# Mutating a minibinder against a VapC toxin

The binder covers a largely helical surface of a bacterial VapC family toxin, part of a type II toxin-antitoxin system. This surface mixes nonpolar side chains with glutamates and other polar residues.

Target sequence: MMILIDSNIIIYAASGKFPALVEWMAEQNLAVSAISVLEVLGYHKLHISEKKELENLFAQITVLYPGAEVFRLAIKLRQERRISIGDALIAATALNETIALATHNTVDFSWINGLEIIDPLKHEAH

Starting binder, a helical protein of 88 residues: MVEKYRNRLKKIEKMQAEAKKKGDQAMFKRLAVKLFHALLLSRYHRYRAKSPKEAKELDALEKQAKKLMELNKKLSEELRAKKAAEAQ

The predicted pose of the binder on its target:
Amino acid sequence: MMILIDSNIIIYAASGKFPALVEWMAEQNLAVSAISVLEVLGYHKLHISEKKELENLFAQITVLYPGAEVFRLAIKLRQERRISIGDALIAATALNETIALATHNTVDFSWINGLEIIDPLKHEAH
Amino acid sequence: MVEKYRNRLKKIEKMQAEAKKKGDQAMFKRLAVKLFHALLLSRYHRYRAKSPKEAKELDALEKQAKKLMELNKKLSEELRAKKAAEAQ
Repeated sequence: MMILIDSNIIIYAASGKFPALVEWMAEQNLAVSAISVLEVLGYHKLHISEKKELENLFAQITVLYPGAEVFRLAIKLRQERRISIGDALIAATALNETIALATHNTVDFSWINGLEIIDPLKHEAH
Repeated sequence: MVEKYRNRLKKIEKMQAEAKKKGDQAMFKRLAVKLFHALLLSRYHRYRAKSPKEAKELDALEKQAKKLMELNKKLSEELRAKKAAEAQ
């Protein structure tokens, strides 16, 4: 069963501060949106060593590129409620693939009908 | 610490060999995450090495982890290509 992770989950994993998150990720069939790859690898303060490790990771997990249907769904979501372009594309990708979205920012997505949301950090914050 | 990290890499190597034998594409993806984590931990532990001997051991283990990551990528790509060819 494939699970889509958002950009922040990747950032938290790379920080080294959330070991239980990374152990959870290692037990999943992970997918990431190409939008999240752009956000993470395109970050101007990303350390070169972290960039190399992330590039190797992204080369080996499923990367989902938004097609026309994903854009159409994202347009619909943005018409319904204020949501960033990135979040709309990520949510639309999960809907189009009929897979769960793993995010710590559950409030931004919880209003979206048919979207299963998992917070892999819910029990680690303590 | 060095010994726990060494044992982690040994386990990953064994799982990788099994995934190759079974043609387990999903396991290669999971191993990529495990190796990503191991490489991040390697950097953290290397910075905290208590002696030149420990530092040298951690450098060797980091090199091994990088080698396993590259092999994981190669094996995953080869399996994907094999399955695509068989589907033709």

All structures and outcomes here come from computation, not from measurements of binding. Each variant is compared with the parent sequence, the best design up to that point. Mutations always refer to the binder.

## L39M

Q: Binder L39, in helix 2, rests against target E53. What does L39M do?

A: Predicted binding is stronger, and this becomes the parent sequence. M39 itself makes no lasting contact, but binder V33 reaches target L30, and binder M69 reaches target L57 and hydrogen-bonds to Q60 through its backbone. Some other contacts disappear. The flexible methionine may let the helices settle differently.

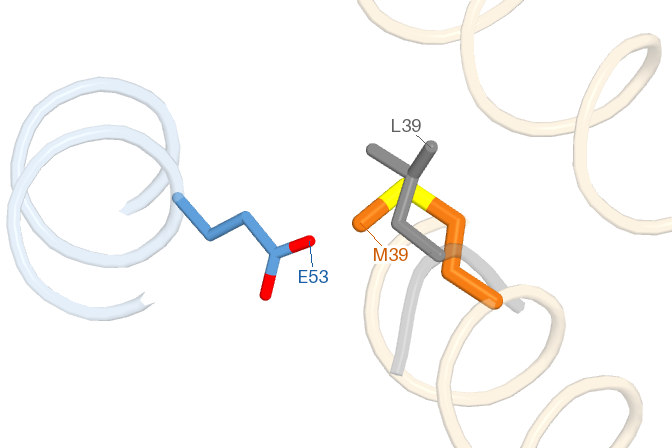
L39M beside target E53, with the old side chain in gray, the new one in orange and target residues in blue. The close-ups each come from a single predicted structure, whose polar contacts are dashed; the text counts only contacts that most of the models share.

## F28H, R30L, M69F and K73F

Q: In helix 2, binder F28 has no regular target partner and R30 grazes target A26, E27 and Q28. In helix 3, M69 touches target N56 and L57, K73 touches Q60, and both make backbone hydrogen bonds to Q60. How do F28H, R30L, M69F and K73F fare together?

A: Computed binding goes up, and the mutations all enter the parent sequence. H28 stays unengaged, L30 meets target N29, F69 covers N56 and L57, and F73 spans N56, A59 and Q60. Binder K4, Y5 and R8 gain polar bonds to target E23. Broader nonpolar coverage may help, but no single mutation can be credited.

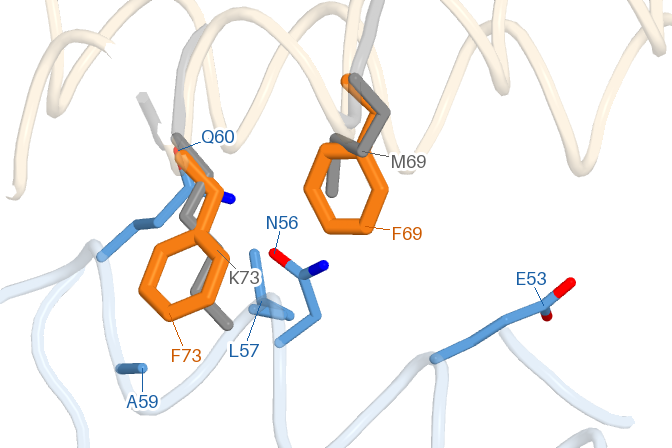
M69F and K73F with target E53, N56, L57, A59 and Q60.

## E77I

Q: Binder E77, in helix 3, only brushes target A59. What follows from E77I?

A: Predicted affinity holds level, so the parent sequence stays. I77 finds no consistent partner, and probably lies too far out for a nonpolar side chain to help.

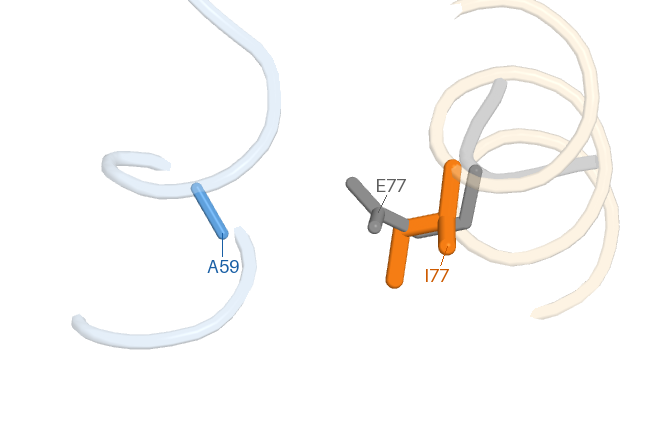
E77I near target A59.

## Y5H, L40W, L41F and Y44L

Q: Binder Y5, in helix 1, hydrogen-bonds to target E23. In helix 2, L40 touches target A13, A14 and V22; L41 touches P19, V22 and E23; and Y44 touches G16 and P19. What happens with Y5H, L40W, L41F and Y44L?

A: The variant ranks far lower and is dropped. The binder shifts, and H5 loses target E23. W40 meets target A14, E50 and L54 and hydrogen-bonds to E53, while F41 lies against G16, and L44 against S15 and G16. The bulky rings may push helix 2 out of place, though their effect is not isolated.

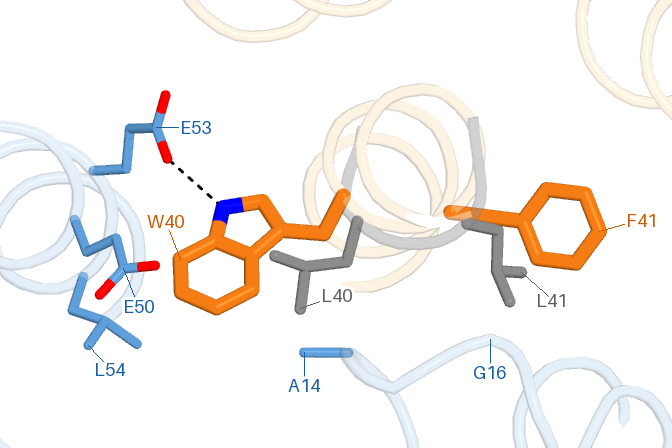
L40W and L41F with target A14, G16, E50, E53 and L54, the parent binder superimposed on the variant's pose.

## A32T

Q: Binder A32, in helix 2, sits against target Q60. How does A32T compare?

A: Predicted binding is much weaker, and the mutation is discarded. The binder can no longer be placed reliably. Threonine branches close to the backbone, which may crowd this spot or strain the helix.

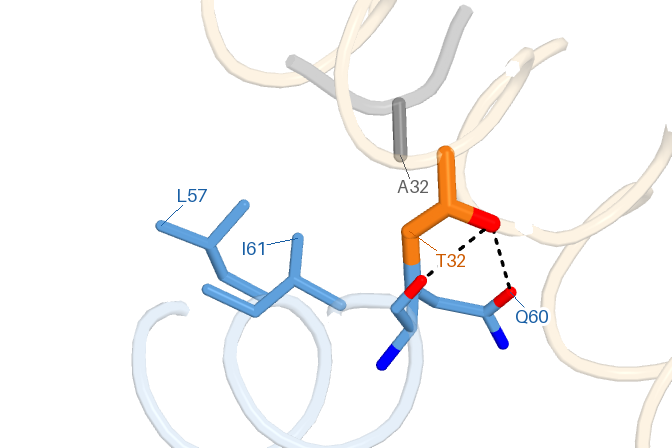
A32T with target L57, Q60 and I61.

## E70Q

Q: Binder E70, in helix 3, skims target N56. What does E70Q change?

A: Computed binding is essentially unchanged, and E70 stays. Q70 has no persistent contact, suggesting that charge matters little at this edge.

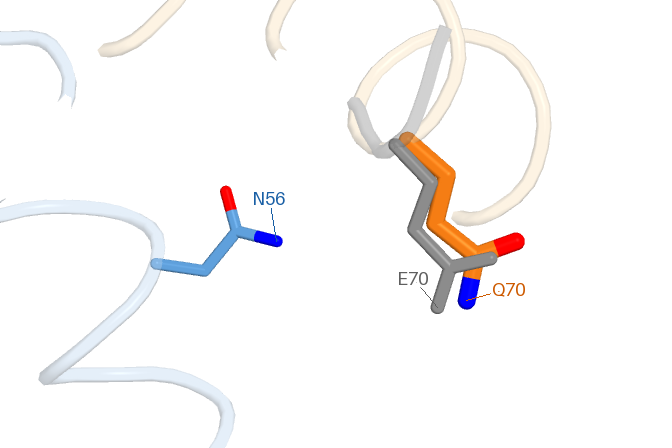
E70Q near target N56.

## H37A

Q: Binder H37, in helix 2, lies against target V22, M25 and A26. What is the effect of H37A?

A: The variant outperforms the parent sequence in silico and replaces it. A37 touches only target A26, and binder V33 moves from target A26 to M25. Binder L40 and Y44 lose target A13 and G16, respectively. The contacts alone do not explain the gain, but a bulky, polar ring may have suited this nonpolar patch poorly.

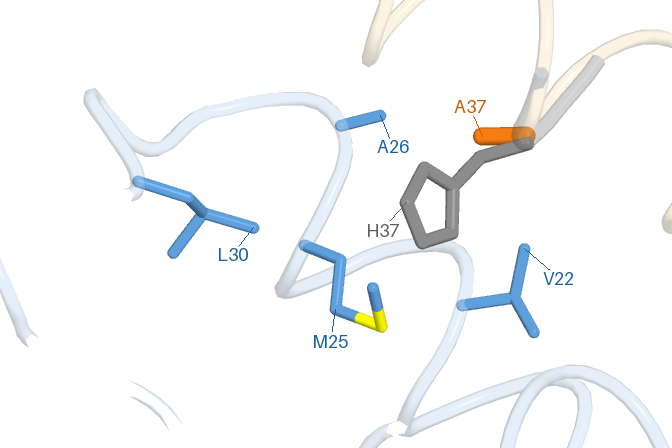
H37A with target V22, M25, A26 and L30.

## F69L

Q: Binder F69 covers target N56 and L57 and makes a backbone hydrogen bond to Q60. Where does F69L rank?

A: It ranks about level, so F69 remains. L69 keeps target N56 and the hydrogen bond but loses L57, while binder K66 gains a salt bridge to target E53. An aromatic ring seems optional here.

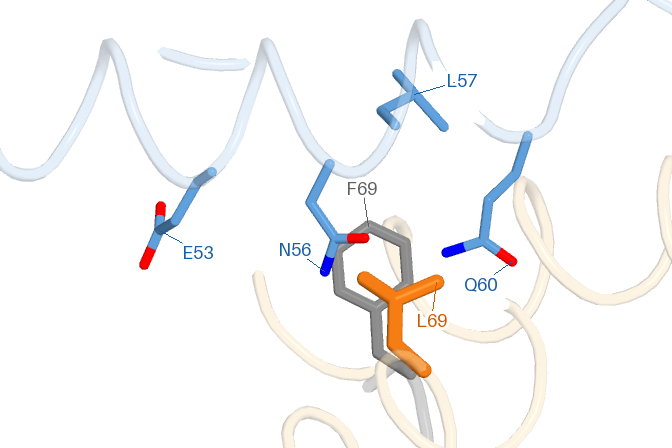
F69L with target E53, N56, L57 and Q60.

## V33A

Q: Binder V33, in helix 2, touches target M25 and L30. What comes of V33A?

A: Predicted affinity hardly moves, and V33 is kept. A33 retains only target L30, but binder A37 reaches target V22 and binder F69 lies against target Q60. These adjustments may offset the smaller side chain.

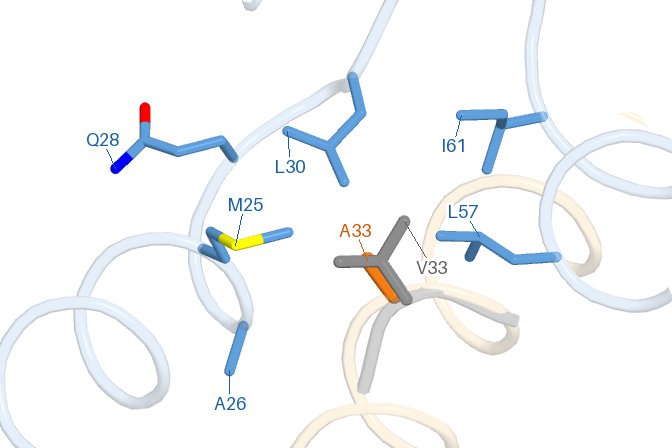
V33A with target M25, A26, Q28, L30, L57 and I61.

## K29I, K34R, L40F and F73L

Q: In helix 2, binder K29 hydrogen-bonds to target T62, K34 bonds to the A26 backbone and pairs with E27, and L40 touches V22. Binder F73 spans target N56, A59 and Q60. How do K29I, K34R, L40F and F73L perform?

A: Predicted affinity falls, and the set is left behind. I29 trades its hydrogen bond for contact with target I61, and R34 keeps A26 but loses the E27 salt bridge. F40 touches A13 instead of V22, while L73 preserves its partners. The lost polar bonds are a plausible but unproven cause.

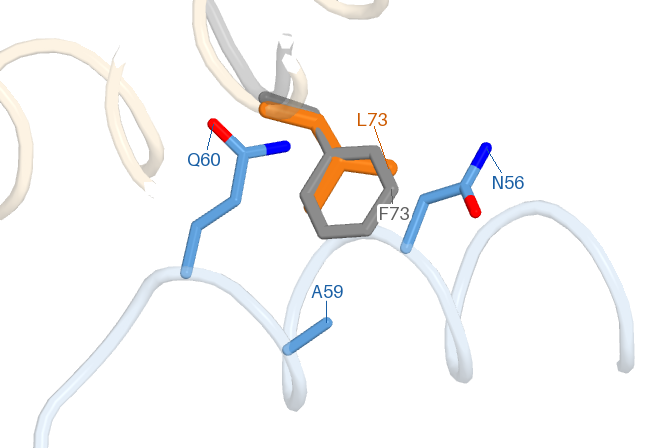
F73L with target N56, A59 and Q60.

## R8S, K34M, F69Y and F73R

Q: Binder R8, in helix 1, forms a salt bridge with target E23, as K34 does with E27. Binder F69 and F73 cover the target from N56 to Q60. What results from R8S, K34M, F69Y and F73R?

A: Computed binding goes down sharply, so the parent sequence stands. No dependable complex emerges. Removing positive charges opposite the target glutamates could contribute, but the mutations cannot be separated.

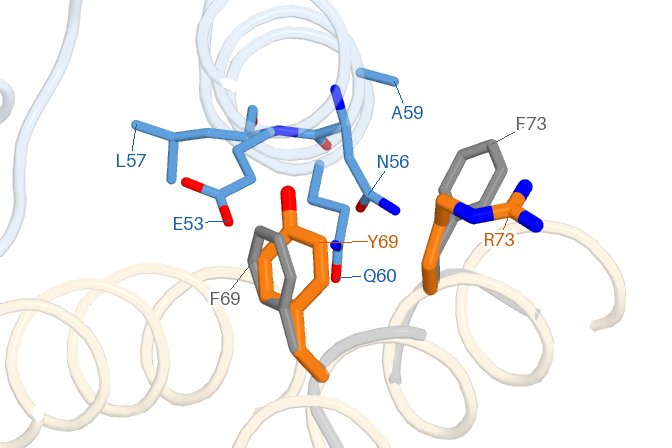
F69Y and F73R with target E53, N56, L57, A59 and Q60, the variant overlaid on the parent's pose.

## F73K

Q: Binder F73 touches target N56, A59 and Q60, with a backbone hydrogen bond to Q60. What does the reversion F73K do?

A: Predicted binding is about as strong, and F73 stays. K73 loses target A59 but keeps the rest, probably using its long hydrocarbon stem. This suggests that K73F was not the main source of the earlier gain.

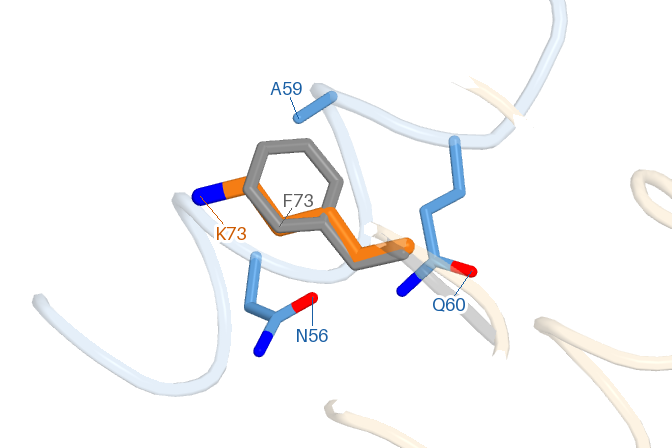
F73K with target N56, A59 and Q60.

## R8K, K29T, A32V and F69W

Q: Binder R8 pairs with target E23, K29 bonds to T62, A32 touches Q60, and F69 covers N56 and L57. How do R8K, K29T, A32V and F69W compare?

A: The variant underperforms in silico and is set aside. K8 keeps the salt bridge, and T29 swaps target T62 for I61. V32 touches L57, Q60 and I61, and W69 extends to E53, while binder F36 loses target E53 and L54. Added bulk may displace F36. Because branched V32 still allows a defined complex, branching may not fully explain A32T.

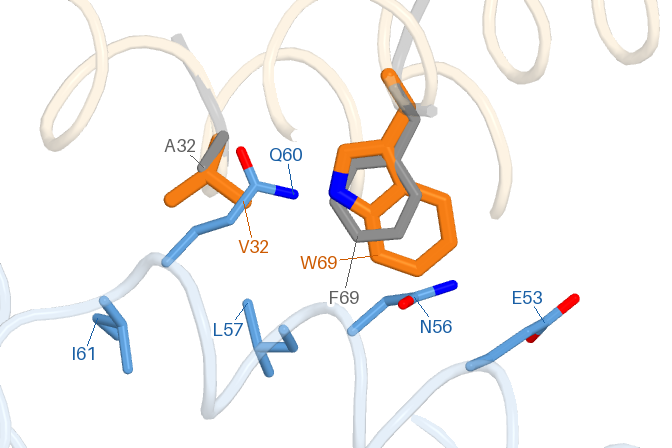
F69W and A32V with target E53, N56, L57, Q60 and I61.

## R8I

Q: Binder R8 forms a salt bridge with target E23. What happens with R8I alone?

A: The variant performs comparably in silico, and R8 is retained. I8 leaves the target, and binder Y5 also loses its hydrogen bond to target E23. These bonds appear dispensable, perhaps because binder K4 still pairs with that glutamate.

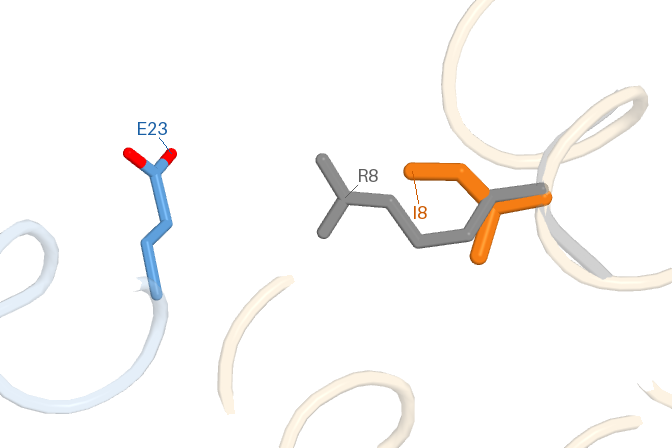
R8I near target E23.

## F36P

Q: Binder F36, midway along helix 2, lies against target E53, L54 and L57. What is the outcome of F36P?

A: Predicted affinity falls steeply, and F36 stays. The model finds no trustworthy placement for the binder. Proline both removes the ring from the target's leucines and tends to break helices, so either effect could be responsible.

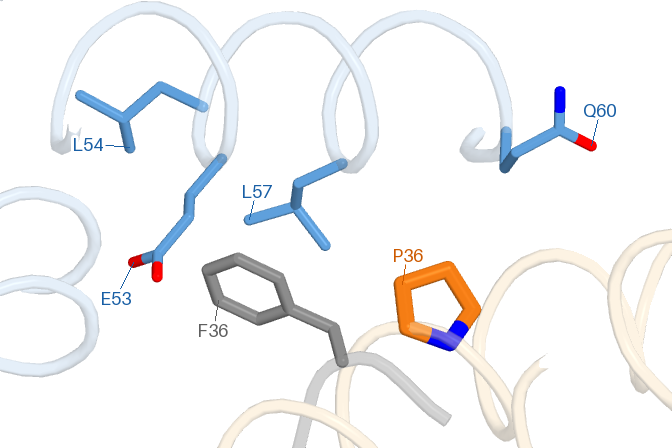
F36P with target E53, L54, L57 and Q60.

## K34R, L40K, L41F and F73S

Q: Binder K34 bonds to target A26 and E27, L40 touches V22, L41 touches P19, V22 and E23, and F73 spans N56, A59 and Q60. What do K34R, L40K, L41F and F73S do?

A: Predicted binding is weaker, and none is carried forward. R34 again lacks the salt bridge to target E27. K40 bonds to the A14 backbone and pairs with E53, S73 hydrogen-bonds to N56, and neither K40 nor F41 touches V22. The new polar bonds may not repay the lost salt bridge and nonpolar packing.

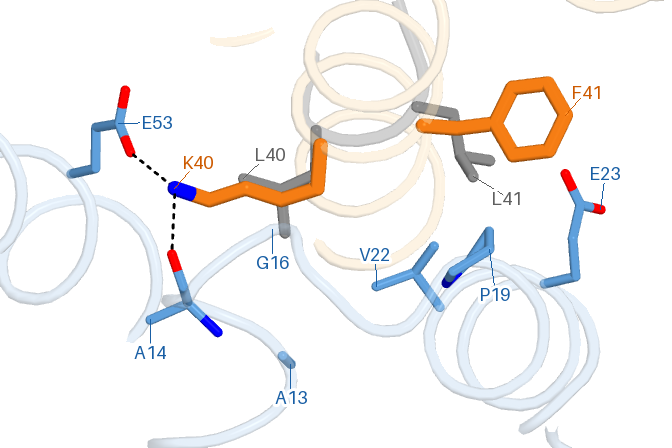
L40K and L41F with target A13, A14, G16, P19, V22, E23 and E53.

## A32S

Q: Binder A32 rests against target Q60. How does A32S fare?

A: Computed binding stays much the same, so alanine remains. S32 still touches target Q60. Since serine carries a hydroxyl too, threonine's extra methyl group is the likelier problem in A32T.

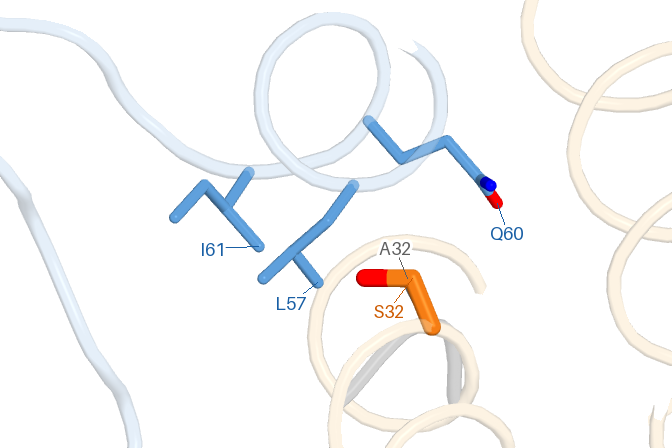
A32S with target L57, Q60 and I61.

## A32N, K34M, F36K and F73L

Q: Binder A32 and F73 both touch target Q60, K34 pairs with E27, and F36 covers E53, L54 and L57. Where do A32N, K34M, F36K and F73L rank?

A: Together they rank much lower and are dropped, with the binder's position left uncertain. A charge facing the target's leucines, crowding at binder position 32 and a missing salt bridge could each contribute.

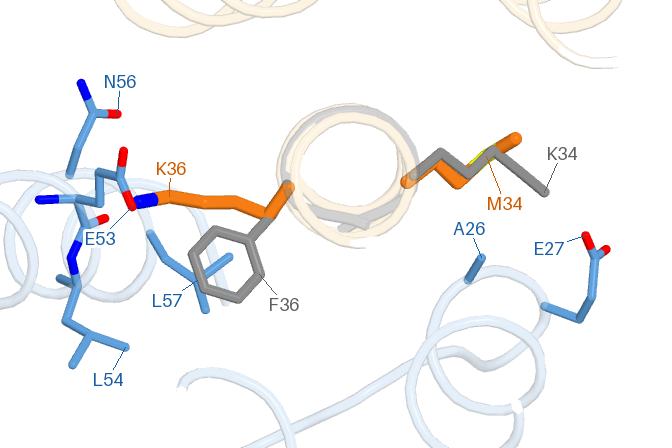
F36K and K34M with target A26, E27, E53, L54, N56 and L57, the variant overlaid on the parent's pose.

## F73Y

Q: Binder F73 lies across target N56, A59 and Q60. What does F73Y bring?

A: Predicted affinity is little changed, and the parent sequence stays. Y73 keeps the same contacts, and its hydroxyl apparently finds no target partner.

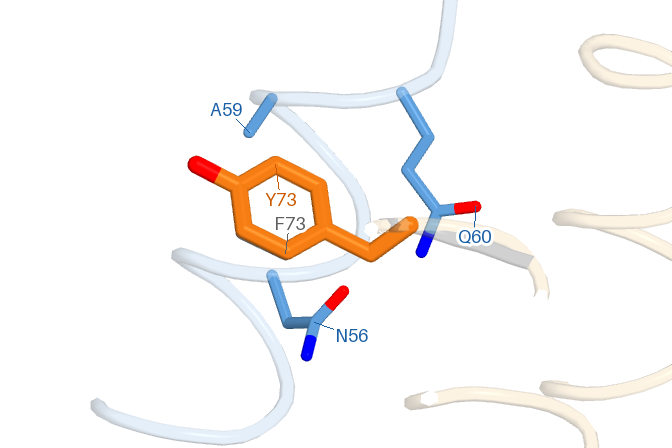
F73Y with target N56, A59 and Q60.

## What the predictions favor

The best design carries F28H, R30L, H37A, L39M, M69F and K73F. It ranks far higher than the start and has a confidently predicted interface.

Final sequence: MVEKYRNRLKKIEKMQAEAKKKGDQAMHKLLAVKLFAAMLLSRYHRYRAKSPKEAKELDALEKQAKKLFELNFKLSEELRAKKAAEAQ

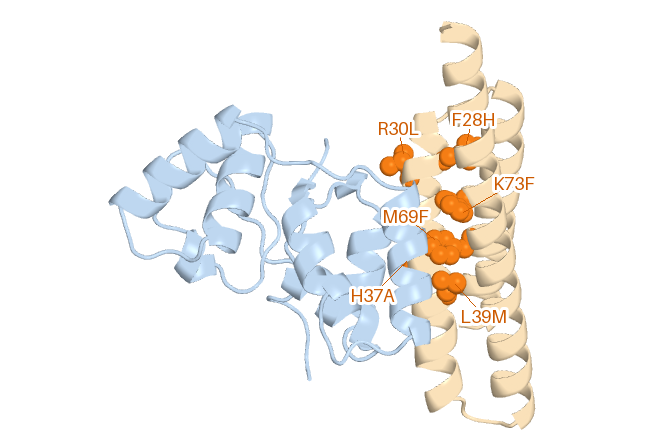
The final complex, with the target in pale blue, the binder in pale orange and side chains that differ from the start as orange spheres.

Helix 2 carries most of the interface. The predictions favor an intact helix with F36 against target L54 and L57, and small side chains nearby: alanine or serine at binder position 32, facing target Q60, and alanine over histidine at 37, facing target A26. Valine or alanine suits position 33, and methionine ranks above leucine at 39.

They also favor keeping binder L40 and L41 on target V22, K29 bonded to target T62, and K34 paired with target E27, although these positions were changed only in combinations.

Helix 3 covers the target from N56 to Q60 and is more tolerant, accepting phenylalanine or leucine at 69 and phenylalanine, tyrosine or lysine at 73. The single mutations at binder positions 8, 70 and 77 make little computed difference.

The clearest things to avoid are threonine at 32 and proline at 36. Combinations that enlarge positions 40 and 41 or replace K34 also rank lower, even when they create new contacts.